The target is a winged helix-turn-helix domain-containing protein from Actinomycetes.

Target sequence: MATTDSDDANVSRAGDGVQHEVFVLDATSGPLVFHRAAAQLTRGDREIHLTITEYRLLSALVENAGRVLSRTALLEHVWERGFFGDERIVDVHIRRLRKKLELDPSEPRTLVTVRGLGYRLDVR

Starting nanobody, numbered sequentially along the chain: QVQLQESGGGLVQAGGSLRLSCAVSGINDDDIIYYWYRQAPGKQRELVAIIVTDSTIAYADSAKGRFTISRDNTKNTVYLQMDNLKPEDTAVYYCNAEHEDDDYWGQGTQVTVSS

Predicted structure:
Amino acid sequence: MATTDSDDANVSRAGDGVQHEVFVLDATSGPLVFHRAAAQLTRGDREIHLTITEYRLLSALVENAGRVLSRTALLEHVWERGFFGDERIVDVHIRRLRKKLELDPSEPRTLVTVRGLGYRLDVR
Amino acid sequence: QVQLQESGGGLVQAGGSLRLSCAVSGINDDDIIYYWYRQAPGKQRELVAIIVTDSTIAYADSAKGRFTISRDNTKNTVYLQMDNLKPEDTAVYYCNAEHEDDDYWGQGTQVTVSS
């Protein structure tokens, strides 16, 4: 359970409508849709499995869509406990998430790098 | 079929050391992220350490300076060296491996630290 989800703890119960937790990430590619309450990513009719780490990472990016999140900010969103180590662990998970989000992970259009600053989710 | 098997747990007195191992079968490459988790009775499972490569490693605050995660890609095995063990380290320890689109869990190995 991500910290943001706990702040919105009753969202699925109050509405029973996980559709307000449905995010079209790229309307032109299937579409690519993130179903946050179900922890599910779909491209058209195909379900794409997210690991727990990928789910937390994507949730943080979606909650901040259009804004740059630094590696430090992403680390704090994904791993709630204070972790010590190489922030490049974030880069590894971004790479894995891109394989699932992008039609061509080597030319990302949805999950973009902002050089020197971090990463941003650009909803298309 | 991917399988993870932890070993190396047991009973140890406070101040002692243990080395946990997690052997992975059914994966043909070394593009794997390994995690060690632990779960004490009545508590939620918590992350202890992460290793992506020998130089890309992170630890929970409770493990820093006492535990060392490492890997041997020729054996597809990840290790957790636990030194200066304390009673609060008592838990079932689980390895978790992420490979391609999935992740996999072992069954766990018990570590009990007596005072």

All structures here are computed, and each change's effect is inferred from the modelled interface rather than measured.

## Isoleucine at 98

The binder's Glu98, in CDR3, rests against the target's Thr51 and hydrogen-bonds to Thr53. What does E98I do?

It is expected to reduce affinity, and the design has no reliable modelled pose. Isoleucine cannot hydrogen-bond through its side chain, a likely handicap beside these threonines. The starting sequence remains the parent.

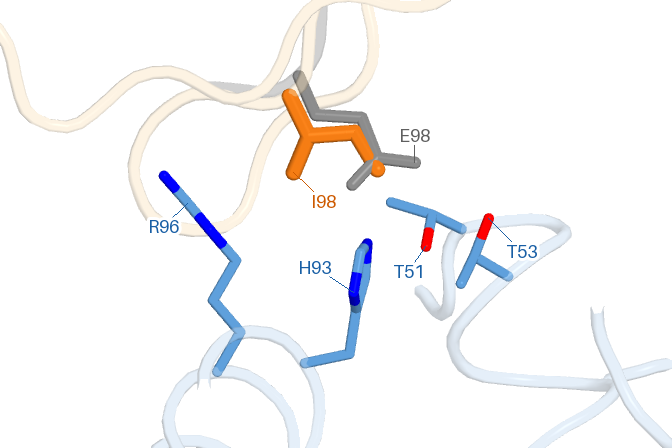
E98I beside target Thr51, Thr53, His93 and Arg96, with the old side chain gray, the new one orange and target residues blue. Dashes in these pictures mark polar contacts in a single prediction; the text follows the consensus of the predictions, so the two can differ.

## Glycine at 58

Ala58 in CDR2 only grazes the target's Phe83, Phe84, Gly85 and Ile89. Does A58G matter?

The design is expected to be a stronger binder and becomes the parent. Gly58 grazes the same residues, while binder Ile33 and Ala60 lose some packing. The contacts don't explain the gain, though glycine may let the backbone settle more comfortably.

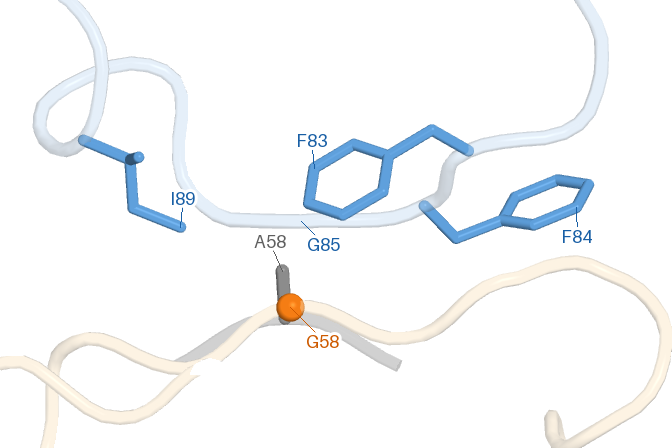
A58G near target Phe83, Phe84, Gly85 and Ile89.

## Aspartate at 100

Glu100 in CDR3 has a backbone hydrogen bond with the target's Arg96. What happens with the shorter acid, E100D?

The substitution is predicted to be neutral and is not kept. Asp100 has no lasting contact, but binder Glu98 gains a hydrogen bond to target His93, and binder Asp101 packs against target Lys100, perhaps compensating.

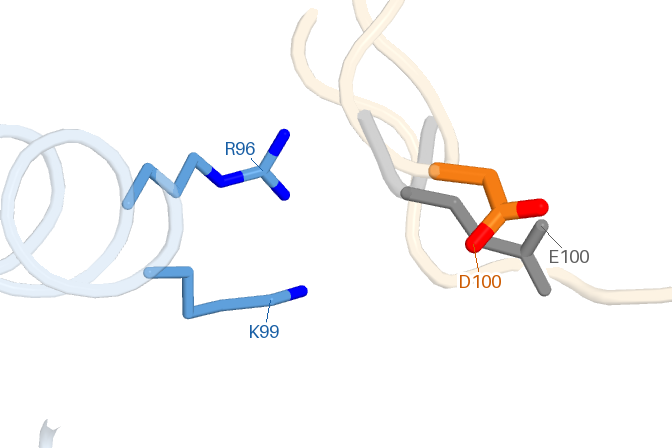
E100D with target Arg96 and Lys99.

## Positions 52 and 103

The binder's Val52 touches target Val92, while its Asp103 hydrogen-bonds to target His49 and lies against Thr51. How do V52I and D103S fare together?

This design is expected to be a weaker binder. The new isoleucine reaches target Ile89 as well as Val92, but Ser103 disengages and binder Glu98 loses its hold on Thr51. Loosening CDR3 may be the cost, though this pair alone cannot assign blame.

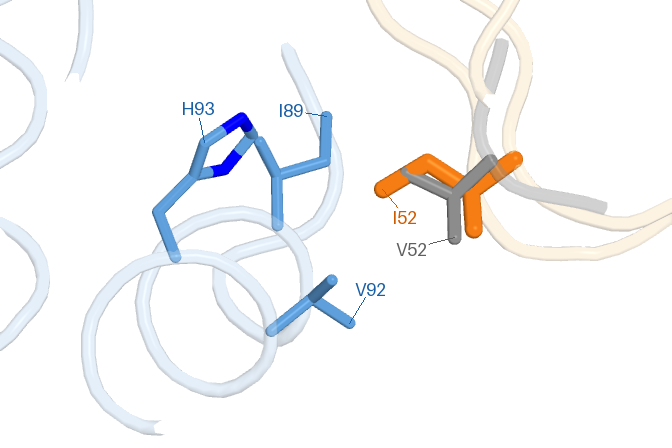
V52I against target Ile89, Val92 and His93.

## Positions 57 and 102

The binder's Ile57 pairs backbone to backbone with target Asp86, and its Asp102 hydrogen-bonds to target His49. What comes of I57N with D102Q?

Affinity is expected to stay about the same, so the parent stands. Asn57 keeps the backbone bond, which needs no particular side chain. Gln102 merely brushes His49, suggesting that the lost bond contributes little.

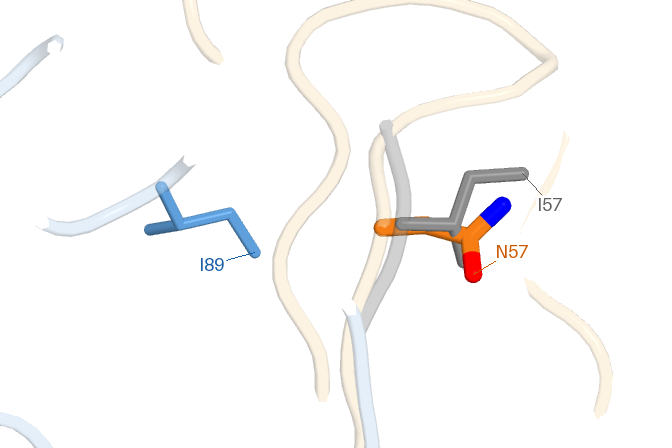
I57N near target Ile89.

## Isoleucine at 52

What does V52I do alone, enlarging the CDR2 side chain that touches target Val92?

It is predicted to be neutral and is set aside. Isoleucine again adds contact with target Ile89, apparently without benefit. This points to D103S as the likelier liability in the earlier pair.

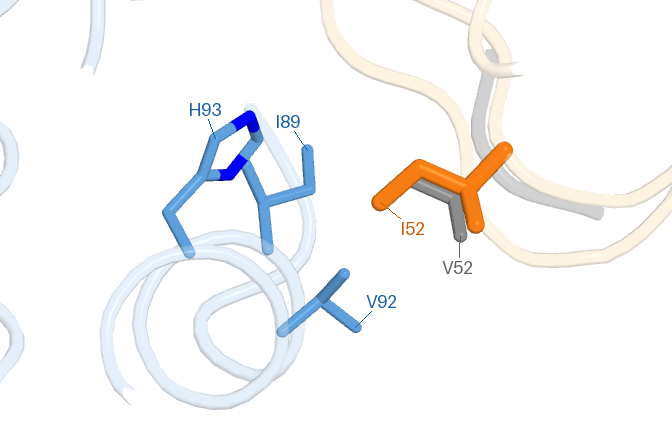
V52I on its own, with target Ile89, Val92 and His93.

## Lysine at 98

In the parent, Glu98 hydrogen-bonds to target Thr51 and sits near the like-charged Glu54. What if E98K reverses its charge?

The design is expected to be a much weaker binder, with no dependable pose, and is dropped. Lysine might suit Glu54, but it cannot accept hydrogen bonds and would bring positive charge near target Arg96. Both substitutions here suggest that the carboxylate matters.

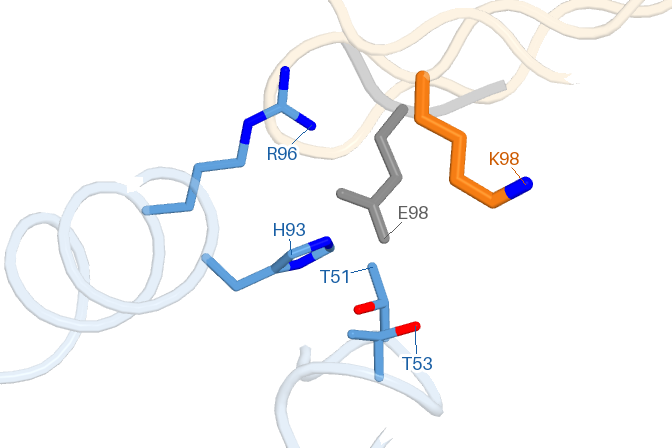
E98K among target Thr51, Thr53, His93 and Arg96.

## Positions 56 and 99

Thr56 in CDR2 leans on target Asp86, while His99 in CDR3 has no persistent contact. What do T56I and H99T bring?

Together they are expected to enhance affinity, and both pass into the new parent. Ile56 spreads across target Asp86, Arg88 and Ile89. Binder Thr99, Asp31 and Glu98 gain backbone hydrogen bonds with target Arg96, and Glu98 also bonds to His93, although Asp31 loses its Arg96 salt bridge. Broader nonpolar contact and a better seated CDR3 could each contribute.

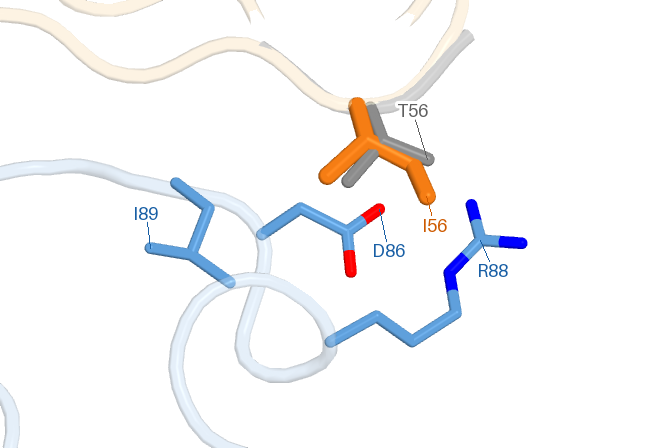
T56I beside target Asp86, Arg88 and Ile89.

## Asparagines at 55 and 56

The binder's Ser55 skims target Asp86 and Arg88, next to Ile56, which contacts both and Ile89. How does CDR2 respond to S55N and I56N?

The pair is predicted to be deleterious and is discarded. Asn55 has no stable contact, and Asn56 retains only Ile89. Binder Val52 leaves target Val92, and the backbone bond between binder Ile57 and target Asp86 disappears. A more polar loop probably sits less well on this partly hydrophobic patch.

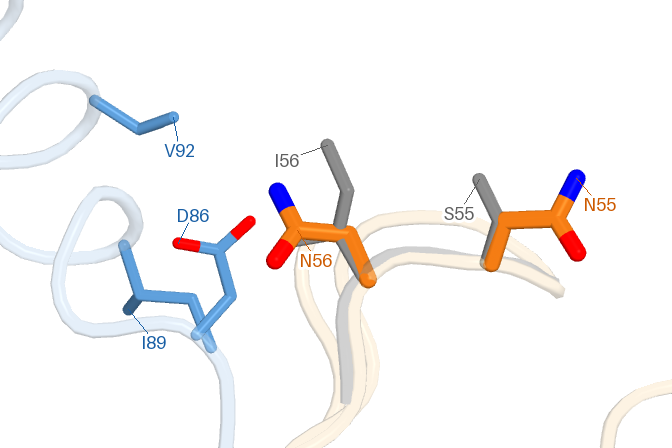
I56N and S55N with target Asp86, Ile89 and Val92, the old binder laid onto the new pose.

## Lysine at 99

The binder's Thr99 has a backbone hydrogen bond with target Arg96. What is the effect of T99K?

It is expected to reduce affinity sharply, so threonine stays. Lys99 makes only glancing contact with target Thr51 and Arg96, and binder Asp101 and Asp102 lose hydrogen bonds. Binder Asp31 and Glu98 gain salt bridges to Arg96, but a long, positive side chain beside that arginine may unsettle CDR3.

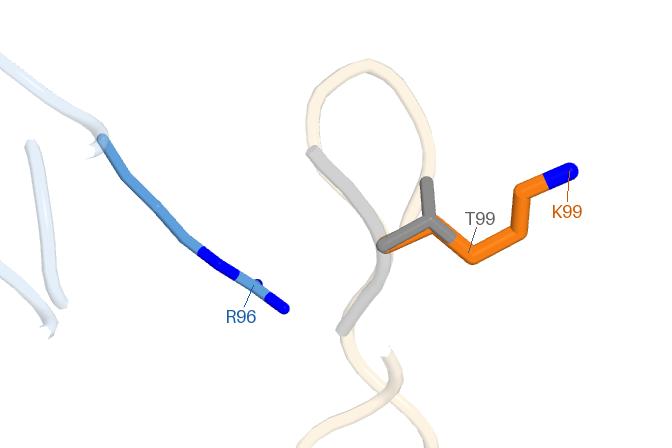
T99K next to target Arg96.

## Positions 50 and 101

The binder's Ile50 nestles against target Phe83 and Ile89, and its Asp101 has a backbone hydrogen bond with target Lys100. What about I50Q with D101N?

A much weaker binder is expected, and neither is kept. Gln50 hydrogen-bonds to target His93 but gives up Phe83, while Asn101 moves its backbone bond to His49. Placing an amide in a hydrophobic cluster is a plausible cause, although losing the charge at 101 could also matter.

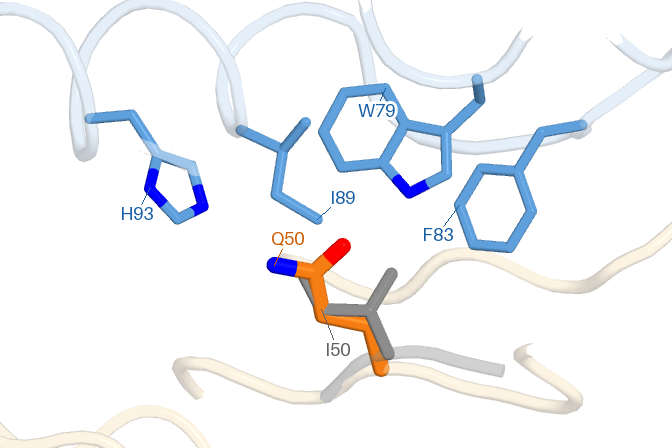
I50Q among target Trp79, Phe83, Ile89 and His93.

## Substitutions across the three loops

The binder's Asn28 has no regular contact, Ile32 grazes target Arg96, Val52 touches Val92, and Asp101 has its backbone bond with Lys100. What follows from N28D, I32S, V52I and D101E together?

The combination is predicted to be beneficial and becomes the parent. Asp28 stays clear of the target, Ser32 still grazes Arg96, and Glu101 only brushes His49 and Thr51. Binder Ile52 spans target Ile89 and Val92. Elsewhere, binder Ile33 regains His93, Ser55 forms a backbone bond with Arg88, and Asp103 meets the target's own Ile52. The loops may fit better collectively, but no single substitution can take credit, and V52I alone was predicted to be neutral.

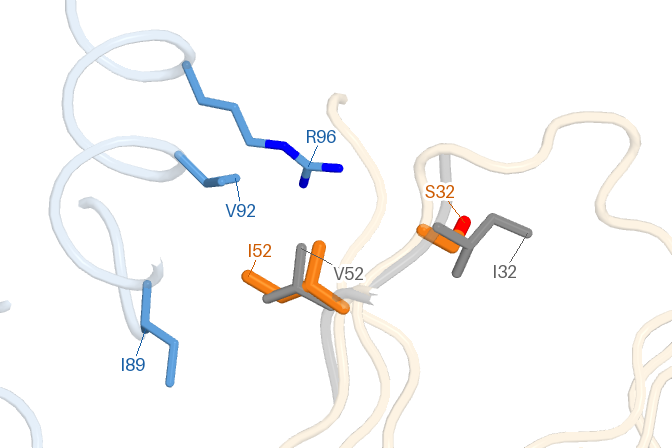
V52I and I32S with target Ile89, Val92 and Arg96.

## Lysine at 57

The binder's Ile57 still bonds to target Asp86 through the backbone. Does I57K change anything?

Little change in affinity is expected, and the parent is retained. Lys57 preserves the bond, as asparagine did, suggesting that the main chain does the work here.

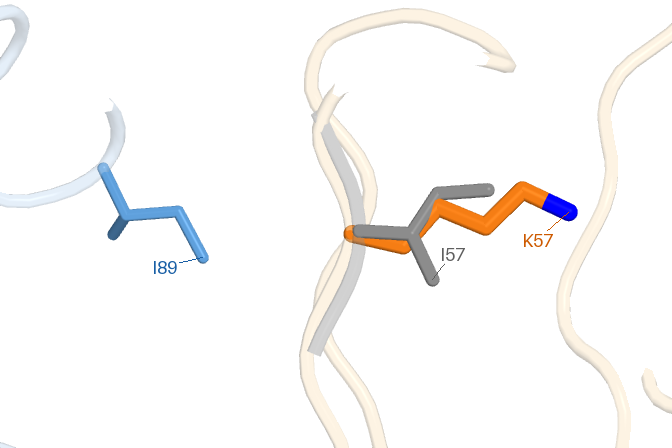
I57K near target Ile89.

## Leucine at 33

Ile33 in CDR1 lies against target His93 and Arg96. How does its isomer do, in I33L?

The substitution is expected to reduce affinity and is not adopted. Leu33 touches the same residues, so its contacts offer no clear explanation. Different branching may shift the fit, since binder Ser55 loses its bond with target Arg88.

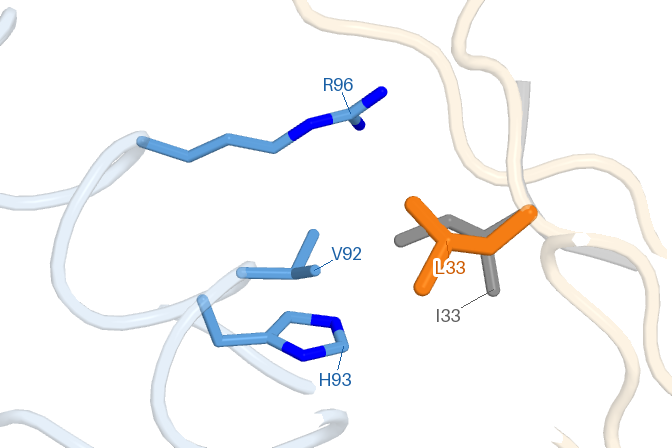
I33L against target Val92, His93 and Arg96.

## Positions 35, 59, 98 and 100

The binder's Tyr35 hydrogen-bonds to target Thr53 and His93, and Tyr59 pairs with the backbone of Phe84. Its Glu98 bonds to Thr51, His93 and Arg96, and Glu100 forms a salt bridge with target Lys99. What do Y35K, Y59F, E98L and E100K do together?

They are predicted to be strongly deleterious, leaving no trustworthy pose, and are rejected. Their effects cannot be separated, but stripping hydrogen-bonding groups and adding lysines near a basic helix probably both hurt.

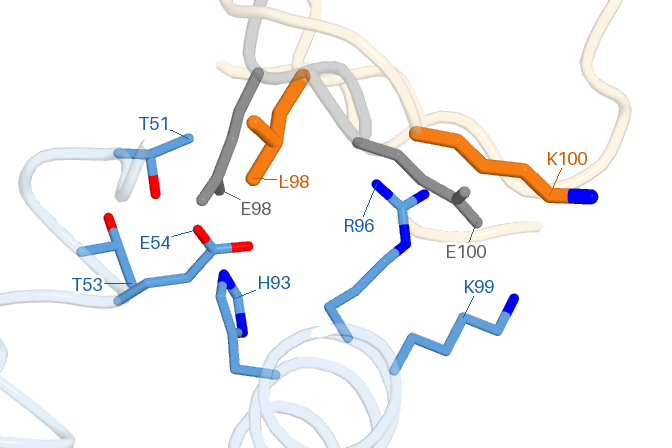
E98L and E100K with target Thr51, Thr53, Glu54, His93, Arg96 and Lys99.

## Threonine at 102

Asp102 in CDR3 touches and hydrogen-bonds to target His49. Does D102T make a difference?

It is predicted to be neutral and is not carried forward. Thr102 keeps a hydrogen bond to His49, so the negative charge seems dispensable.

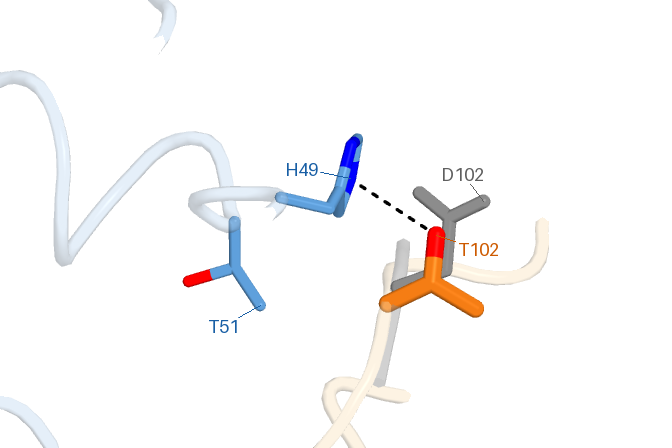
D102T beside target His49 and Thr51.

## What this target wants

The best design carries N28D, I32S, V52I, T56I, A58G, H99T and D101E. It has a confidently modelled interface and is expected to be a much stronger binder than the start.

Its sequence is: QVQLQESGGGLVQAGGSLRLSCAVSGIDDDDSIYYWYRQAPGKQRELVAIIITDSIIGYADSAKGRFTISRDNTKNTVYLQMDNLKPEDTAVYYCNAETEEDDYWGQGTQVTVSS

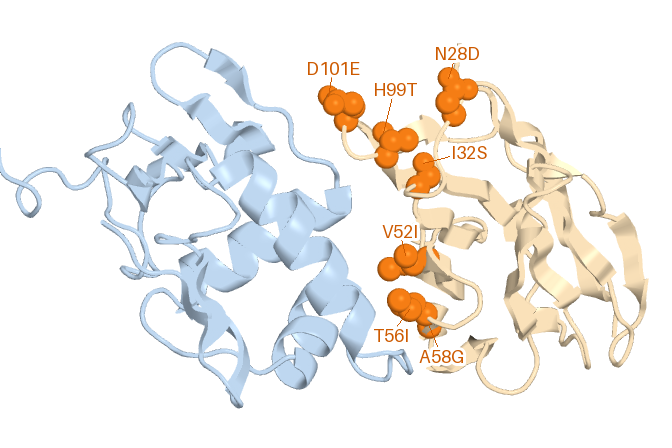
The final complex, with the target pale blue, the binder pale orange and side chains that differ from the start as orange spheres.

The predictions favor nonpolar side chains at binder positions 47, 50, 52 and 56, covering the target's patch around Trp79, Phe83, Ile89 and Val92. Binder positions 57 and 59 add backbone bonds to the adjoining loop, with 57 tolerating varied side chains and glycine preferred to alanine at 58.

Around target Thr51, Thr53, His93 and Arg96, the modelled interface relies on binder Glu98 and Tyr35 for hydrogen bonds, and on isoleucine rather than leucine at 33. Threonine suits 99, an acid suits 100, and Asp103 appears worth keeping, while 102 accepts other polar residues.

The predictions argue against replacing Glu98, putting amides at 50 or 56, and adding lysines at 98 to 100, near the target's positively charged Arg96, Lys99 and Lys100.